# Shaping an antibody Fv against a YHS domain protein

The target is a YHS domain-containing protein from Actinomycetes, possibly one domain of a longer chain. The Fv sits on an acidic β-hairpin and the helical surface beside it.

Target sequence: MSSCCSTNETNPAAENGGRENLLGGGGDDMTTCPVMVGTPVSKKTAEAAGLYRDFEGERYYFCCAGCGPAFDSDPAKYAANMA

Starting Fv: VH: EVQLVESGGGLVQPGGSLRLSCAASGFTFFLSLMNWVRQAPGKGLEWVGEIRRKRRGYTTHYAESVKGRFTISRDDSKNSLYLQMNSLKTEDTAVYYCARKIFLGRSESGPHVNDAPWGQGTTVTVSS VL: DIVMTQTPLSLSVTPGQPASISCKSSQSLVDSSGYTYLNWVLQKPGQSPQRLIYEVSYRFSGVPDRFSGSGSGTDFTLKISRVEAEDVGVYYCMQSLNGMTFGQGTKLEIK

In silico complex, binder last:
């Protein structure tokens, strides 16, 4: 059973139709996980926790620790999810 | 294994045109930033220009010595890089190499680099 | 517009002796993520260039451990602890931060 990026928490951004995404500022810090596709990730939080990888000149941010090793197994596969 | 194979070189007169090709395999080409590098006979390596990936708008940059005369393009569906050379000068005589830009990273295994081997090159001779 | 300057441009070494090549860049080669884009390339006589060292000090696969790189900022050094006959060729430092700019090359010969 994978614990990576698996929480039972509600995704509030999806519920609000992206209204918070229209406010600016905070949107620059938010991205999505390439492994748990579509899962929101704070860049600052992920960087502080070491939850990122650099691949082909782009930084990819993960929602939890198990995503890093998964990304390492096939970086091009997961990077393509963000294209 | 990562391979880059250059082709299309030949003999051409000054003022002429030539199109070089680079066939790439063994890596995800559409994610890569690609370059052309050349080496005149008896001289060092000289950067010609770069083309960025689709996500970066396929933007290109050129060395001043070739700007306005050379055009870099790519076809991601064919894993191919191209160099269109116009208004050729004798100074353009060289072996031309395509090159994958080196990108660095870190993983649990430590530092890593994308695989960026050199091909055999293709020779362009510009003479009367 | 990053200029790479190598010294010396020519080096003649007795087999088994060390060799040292200096490379200076006109500006820092460190990117916003903290990676240093300084590489070394070897071109043996009659061959295409081959990868030697990436990120200042890391050897590519298959490169003998007698090759070592060091430096930081704008000053870099390639050392060969014991030169062998197969090491003959031209050594280039190369920055890959913006474009690919090479030093002039250092020709290594066996004395």
């Amino acid at each position: 059973m994978s614990s990576c990026c698996s929480t039972n928490e509600t995704n509030p951004a999806a519920e609000n139709g992206g209204r918070e995404n229209l406010l600016g500022g905070g949107g620059d810090d938010m991205t999505t996980c390439p492994v748990m596709v579509g899962t929101p990730v704070s860049k600052k939080t992920a960087e502080a926790a070491g939850l990122y990888r650099d691949f082909e000149g782009e930084r990819y941010y993960f929602c939890c620790a198990g995503c890093g090793p998964a990304f390492d197994s096939d970086p091009a596969k997961y990077a393509a999810n963000m294209a | 294994e990562v391979q880059l194979v250059e082709s299309g070189g030949g003999l051409v007169q000054p003022g002429g045109s030539l199109r070089l090709s680079c066939a790439a395999s063994g890596f995800t080409f559409f994610l890569s930033l690609m370059n052309w590098v050349r080496q005149a006979p008896g001289k060092g390596l000289e950067w010609v220009g770069e083309i960025r990936r689709k996500r970066r708008g396929y933007t290109t940059h050129y060395a001043e010595s070739v700007k306005g005369r050379f055009t870099i393009s790519r076809d991601d569906s064919k894993n191919s890089l191209y160099l269109q050379m116009n208004s050729l000068k004798t100074e353009d005589t060289a072996v031309y190499y395509c090159a994958r830009k080196i990108f660095l990273g870190r993983s649990e295994s430590g530092p890593h680099v994308n695989d960026a081997p050199w091909g055999q090159g293709t020779t362009v001779t510009v003479s009367s | 517009d990053i200029v790479m300057t190598q010294t010396p441009l020519s080096l003649s070494v007795t087999p088994g002796q060390p060799a040292s090549i200096s490379c200076k860049s006109s500006q820092s080669l460190v990117d916003s993520s903290g990676y240093t884009y300084l590489n070394w390339v070897l071109q043996k006589p009659g061959q295409s260039p081959q990868r030697l060292i990436y990120e200042v000090s890391y050897r590519f696969s298959g490169v003998p451990d007698r090759f070592s790189g060091s430096g930081s900022g704008t000053d870099f050094t390639l050392k060969i602890s014991r030169v062998e006959a197969e090491d003959v060729g031209v050594y280039y430092c190369m920055q890959s931060l913006n474009g690919m700019t090479f030093g002039q090359g250092t020709k290594l010969e066996i004395k």

Numbering is sequential along each chain, not by an antibody scheme. Fv residues are marked heavy or light, and the rest are the target's. All structures and binding changes here are computed predictions, not measurements.

Glu56 and Gly57 form the hairpin's turn. At the start, heavy Arg53, Arg100, Phe103 and Asn114 gather around Glu56. On either side, light Tyr35 meets Asp54 and heavy Arg56 pairs with Glu58, while heavy Phe30 and Leu31 rest on the helical Ala80 and Ala76. Each mutant is built on and compared with the template, meaning the best design so far.

## CDR-L1 and the hairpin

The first mutant carries light Ser33→Tyr in CDR-L1, where the serine only grazes Asp54 and Arg59. The change is predicted to improve binding and enters the template. The tyrosine packs against Arg59, probably spanning a gap too wide for serine. Meanwhile heavy Arg53 trades its hydrogen bond to the Glu56 backbone for one to Tyr60.

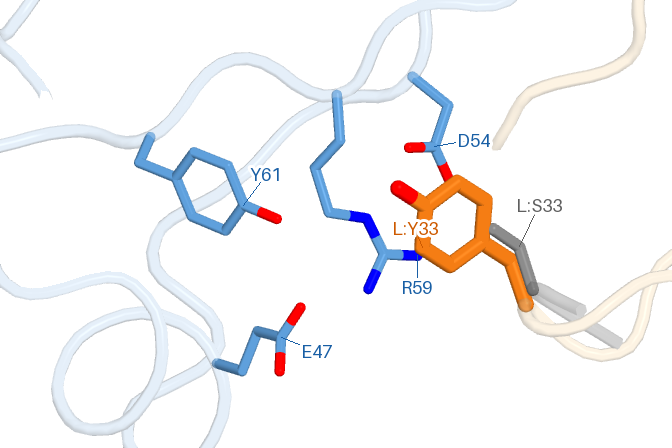
Light Ser33→Tyr, with the old side chain gray, the new one orange, and target Glu47, Asp54, Arg59 and Tyr61 blue. Dashes in these pictures mark polar contacts in a single prediction; only those that persist from model to model count as bonds in the text.

In the same loop, light Tyr35→Gln replaces a residue that both lies against Asp54 and hydrogen-bonds to it. Predicted binding is severely impaired, so the tyrosine stays. The mutant cannot be placed reliably, which leaves its contacts unknown. Glutamine can donate hydrogen bonds too, but it may be too short and flexible to stand in for the ring.

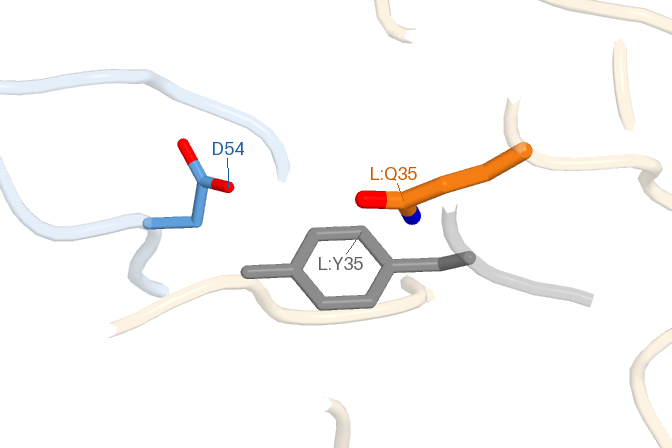
Light Tyr35→Gln beside target Asp54.

Heavy Asn114→Asp alters a CDR-H3 residue that touches Glu56 and forms a hydrogen bond with it. This is predicted to impair binding and is dropped. Again there is no trustworthy structure, but exchanging a hydrogen-bond donor for a negative charge next to a glutamate would plausibly cause repulsion.

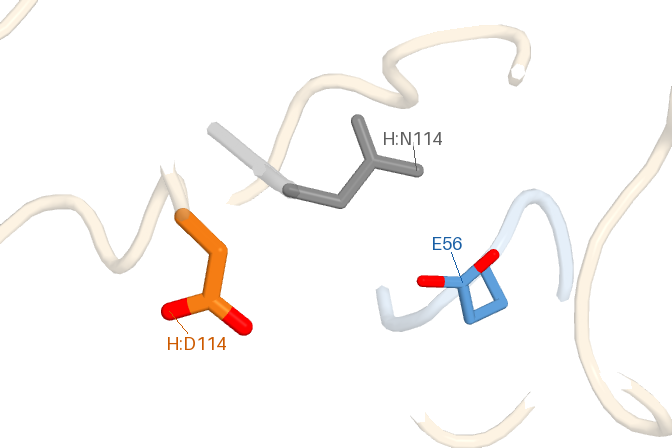
Heavy Asn114→Asp, overlaid on the earlier design's pose, with target Glu56.

## The heavy loops along the hairpin strands

Heavy His112→Tyr changes a CDR-H3 histidine that just brushes Asp54. Binding is predicted to improve, and this mutant becomes the template. The new ring lies against Phe55, an aromatic contact that likely accounts for some of the gain. The backbone of heavy Glu108 also picks up a hydrogen bond to Asp72, while heavy Arg53 lets go of Tyr60.

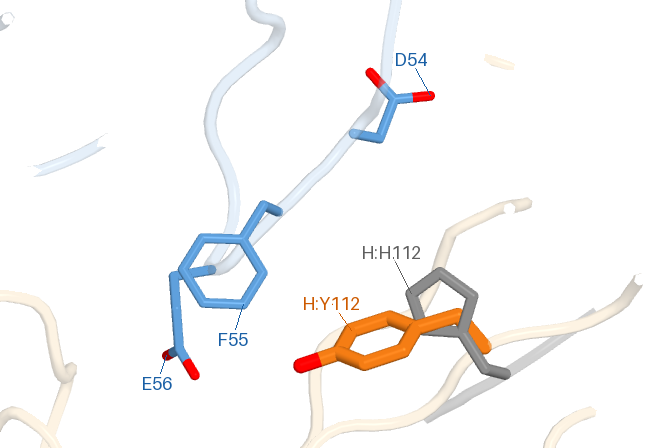
Heavy His112→Tyr with target Asp54, Phe55 and Glu56.

Also in CDR-H3, heavy Gly105→Arg adds a side chain where glycine has only a glancing contact with Asp54. The prediction is a large impairment of binding, and the template keeps glycine. The arginine packs against Asp54 and Phe55 and forms a salt bridge with Asp72, but heavy Tyr112 loses Phe55 and heavy Glu108 loses its bond to Asp72. The long side chain seems to make its contacts at its neighbours' expense.

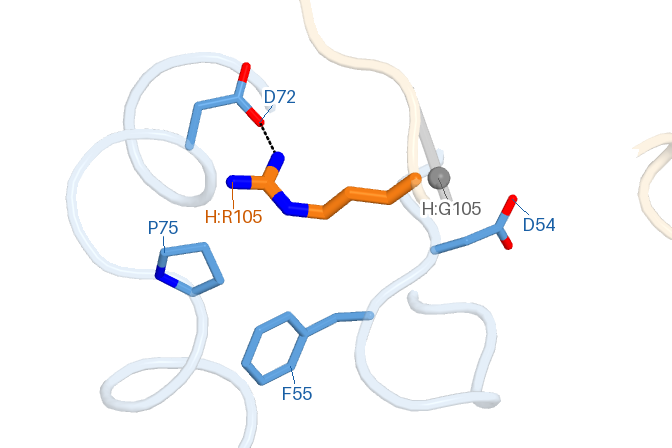
Heavy Gly105→Arg among target Asp54, Phe55, Asp72 and Pro75.

In CDR-H2, heavy Arg56→Tyr replaces a salt-bridge partner of Glu58. Predicted binding is essentially unchanged, and the arginine is retained. The tyrosine leans on Glu58 and hydrogen-bonds to it, while heavy Ser107 settles against Asp72. These contacts may roughly make up for the missing charge pair.

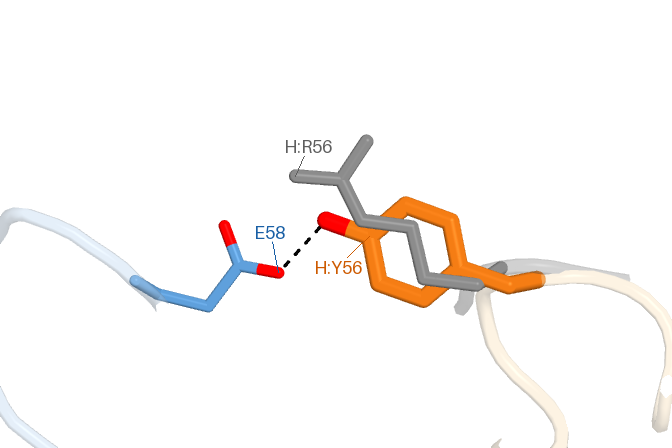
Heavy Arg56→Tyr next to target Glu58.

Heavy Gly105→Asn returns to the glycine that skims Asp54. This change is predicted to improve binding and is carried forward. The asparagine rests on Phe55 and hydrogen-bonds to both the backbone and side chain of Glu56. Heavy Arg106 gains a main-chain hydrogen bond with the Asp54 backbone and heavy Leu31 reaches Ala79, though heavy Asn114 stops packing against Glu56. A short, neutral amide apparently fastens the loop to the hairpin without crowding it.

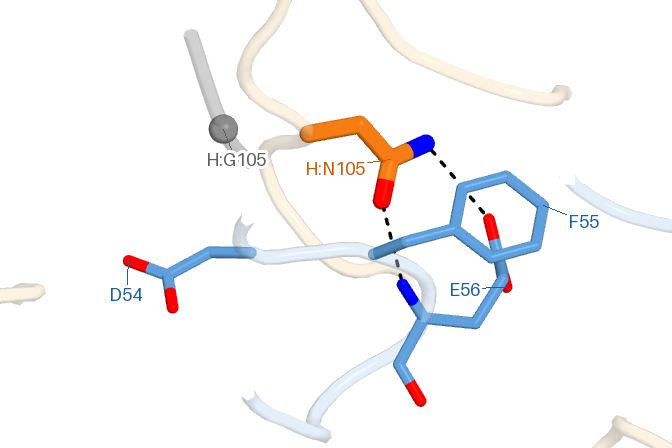
Heavy Gly105→Asn with target Asp54, Phe55 and Glu56.

Heavy Tyr112→Val puts a small branched residue in place of the ring on Phe55. It is expected to impair binding and is not kept. Valine finds no lasting contact with the target, and the hydrogen bonds from heavy Arg106 to Asp54 and heavy Asn114 to Glu56 disappear. The ring may therefore brace the loop as well as cover Phe55.

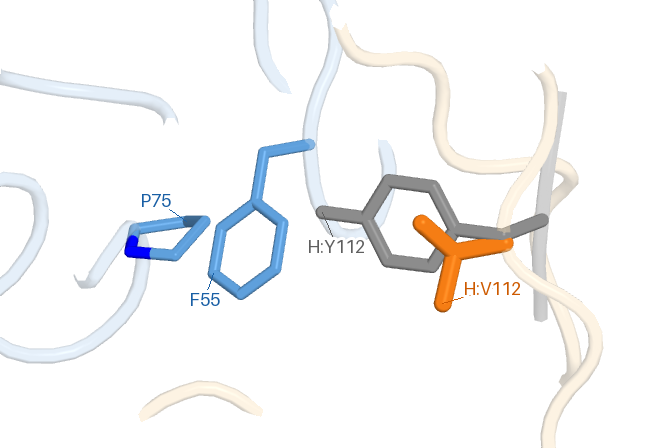
Heavy Tyr112→Val with target Phe55 and Pro75.

## Around the turn and Arg59

Heavy Asn105→Lys exchanges the amide that contacts Phe55 and bonds to Glu56 for a long, positive side chain. Binding is predicted to be greatly impaired, so asparagine remains. No dependable pose emerges. Taken with the arginine mutant, this suggests that the position accommodates long cations poorly, despite the acidic surroundings.

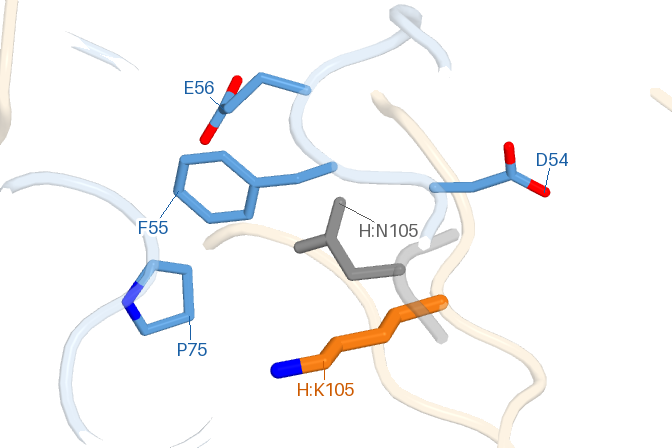
Heavy Asn105→Lys with target Asp54, Phe55, Glu56 and Pro75.

Heavy Phe103→Tyr adds a hydroxyl to the CDR-H3 ring lying over Glu56 and Gly57. It makes little difference to predicted binding, and the template stands. Tyrosine covers the same two residues, which is probably why it is tolerated. Heavy Asn105 loses its bond to the Glu56 side chain, while heavy Asn114 regains its packing there.

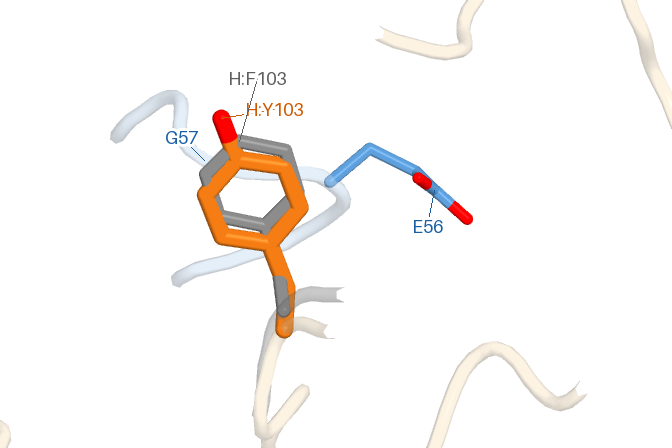
Heavy Phe103→Tyr at target Glu56 and Gly57.

With heavy Phe103→Met, a flexible chain replaces that same ring on the turn. The change is predicted to impair binding and is set aside. Methionine still touches Glu56 and Gly57, and heavy Asn105 and Asn114 respond as they do to tyrosine, but now heavy Tyr112 also comes off Phe55. A flat ring here may help hold the rest of CDR-H3 in position.

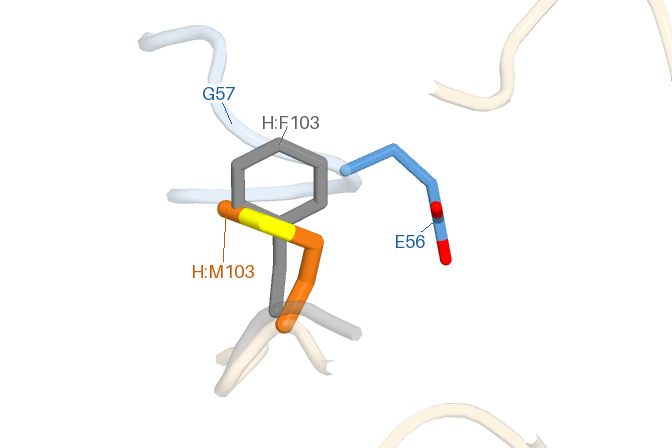
Heavy Phe103→Met at target Glu56 and Gly57.

Back in CDR-L1, light Tyr33→Gly removes the side chain resting on Arg59. Modelled binding is impaired, and the tyrosine stays. Glycine makes no consistent contact, which fits the idea that only a sizeable residue reaches the target from here.

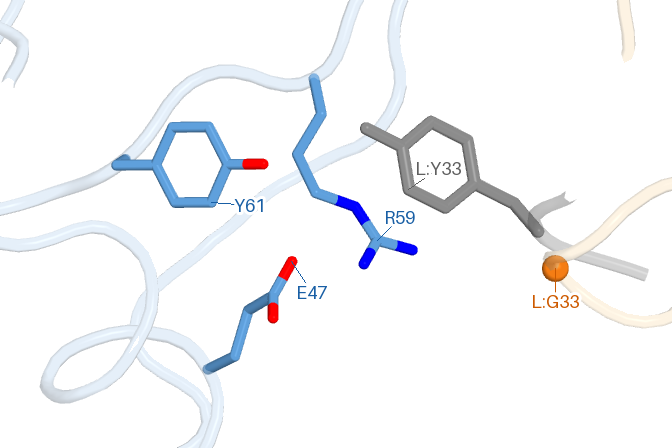
Light Tyr33→Gly with target Glu47, Arg59 and Tyr61.

Heavy Phe103→Leu substitutes a branched aliphatic residue for the ring covering Glu56 and Gly57. Here predicted binding is sharply impaired, leaving phenylalanine in place. Leucine keeps both contacts and heavy Arg55 gains a salt bridge to Glu58, but heavy Asn105 loses its bond to the Glu56 side chain and heavy Tyr112 leaves Phe55. Hydrophobicity alone appears insufficient, though the contacts do not explain why leucine fares worse than methionine.

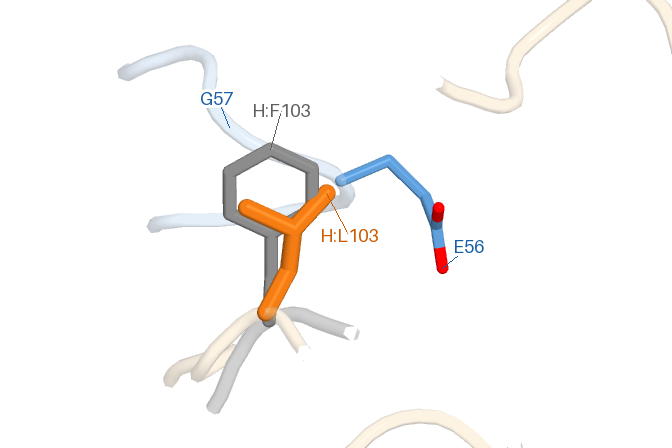
Heavy Phe103→Leu at target Glu56 and Gly57.

## The flanks at Asp72, Glu58 and Phe55

Heavy Ser107→Gly trims a CDR-H3 residue that sits against the helical Asp72. This mutant is predicted to impair binding and is not adopted. Glycine only brushes Arg53 and Asp72 on the target, although heavy Asn114 packs against Glu56 again. The weaker local contact and a floppier loop could both contribute.

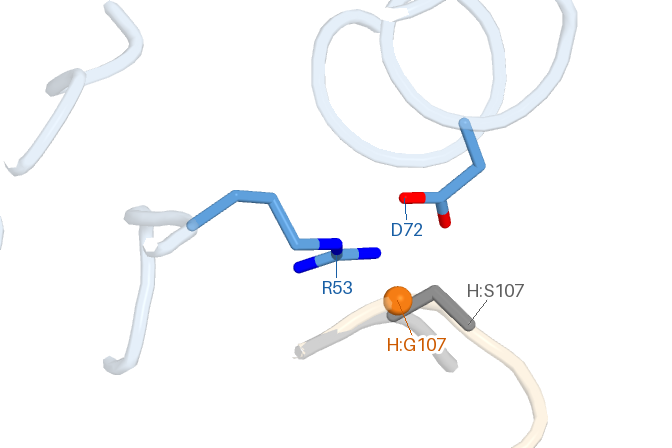
Heavy Ser107→Gly with target Arg53 and Asp72.

Heavy Arg56→Lys puts a different cation at the salt bridge to Glu58. Computed binding holds about level, and the template is unchanged. Lysine hardly reaches Glu58, but neighbouring heavy Arg55 forms a salt bridge to it. Having another arginine nearby may be what makes this position forgiving.

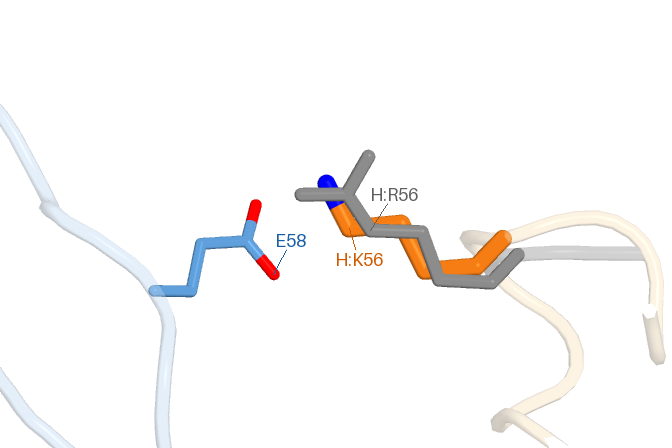
Heavy Arg56→Lys next to target Glu58.

Heavy Glu108→Pro replaces a CDR-H3 residue whose backbone hydrogen-bonds to Asp72 while its negative charge sits close to that same aspartate. The change is predicted to impair binding heavily, so glutamate is kept. Proline packs against target Arg53 instead, and the Asp72 bond is gone. At Glu56, heavy Asn105 loses its side-chain hydrogen bond and heavy Asn114 gains packing. Proline's constrained backbone and missing amide hydrogen probably cost more than relieving the repulsion returns.

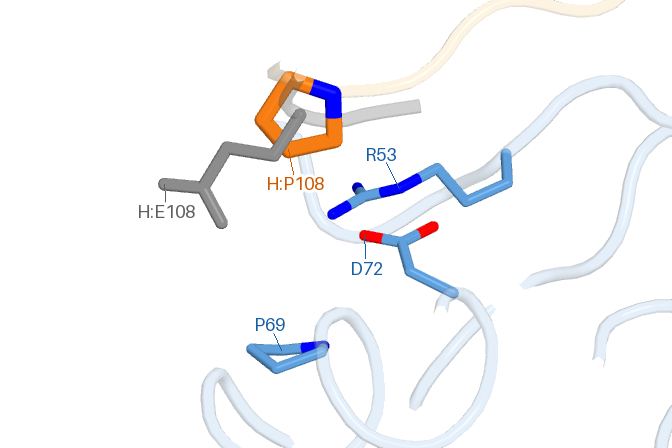
Heavy Glu108→Pro with target Arg53, Pro69 and Asp72.

Heavy Tyr112→Thr swaps the ring on Phe55 for a small hydroxyl-bearing side chain. A large impairment of binding is predicted, and the tyrosine is retained. Threonine has no stable contact with the target, the Fv shifts its pose, and heavy Asn105 loses its bond to the Glu56 side chain. As with valine, the likely deficit is the bulk needed to reach Phe55.

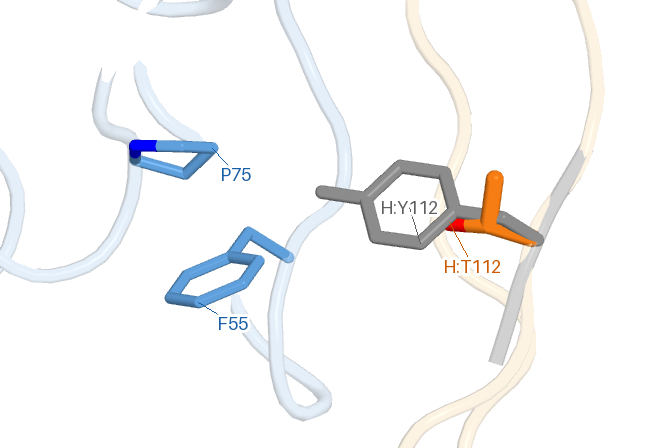
Heavy Tyr112→Thr with target Phe55 and Pro75.

## The whole interface

The best design is light Ser33→Tyr/heavy His112→Tyr/heavy Gly105→Asn. It is predicted to bind far better than the starting Fv, with moderate confidence in the modelled interface.

Final Fv: VH: EVQLVESGGGLVQPGGSLRLSCAASGFTFFLSLMNWVRQAPGKGLEWVGEIRRKRRGYTTHYAESVKGRFTISRDDSKNSLYLQMNSLKTEDTAVYYCARKIFLNRSESGPYVNDAPWGQGTTVTVSS VL: DIVMTQTPLSLSVTPGQPASISCKSSQSLVDSYGYTYLNWVLQKPGQSPQRLIYEVSYRFSGVPDRFSGSGSGTDFTLKISRVEAEDVGVYYCMQSLNGMTFGQGTKLEIK

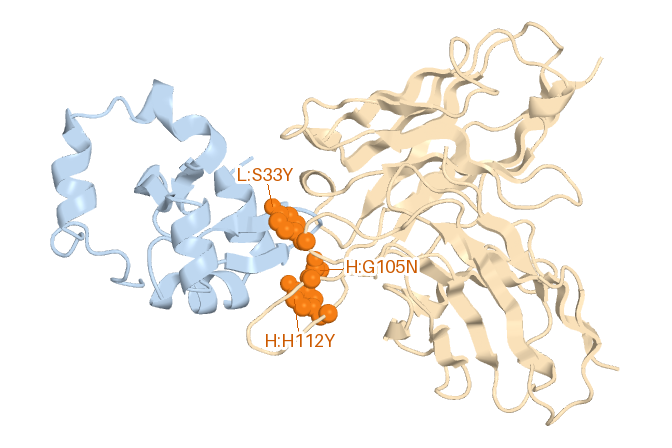
The final complex, with the target pale blue, the Fv pale orange, and side chains that differ from the start as orange spheres.

The predictions favor a binder that surrounds the hairpin with aromatic rings and neutral hydrogen-bond donors. That means tyrosine at light 33 for Arg59, at light 35 for Asp54 and at heavy 112 for Phe55, with phenylalanine or tyrosine at heavy 103 over the turn. Asparagines at heavy 105 and 114 suit Glu56, alongside the salt bridge from heavy Arg100, which is untested. Facing Asp72, serine is preferred to glycine at heavy 107, and heavy 108 appears to need a backbone that can keep its hydrogen bond. Heavy 56 is more permissive, accepting arginine, lysine or tyrosine.

The same predictions argue against replacing the rings with small or aliphatic residues, placing an acid beside Glu56, or putting proline at heavy 108. They also disfavor long cations at heavy 105, where fit seems to matter more than matching the target's negative charge.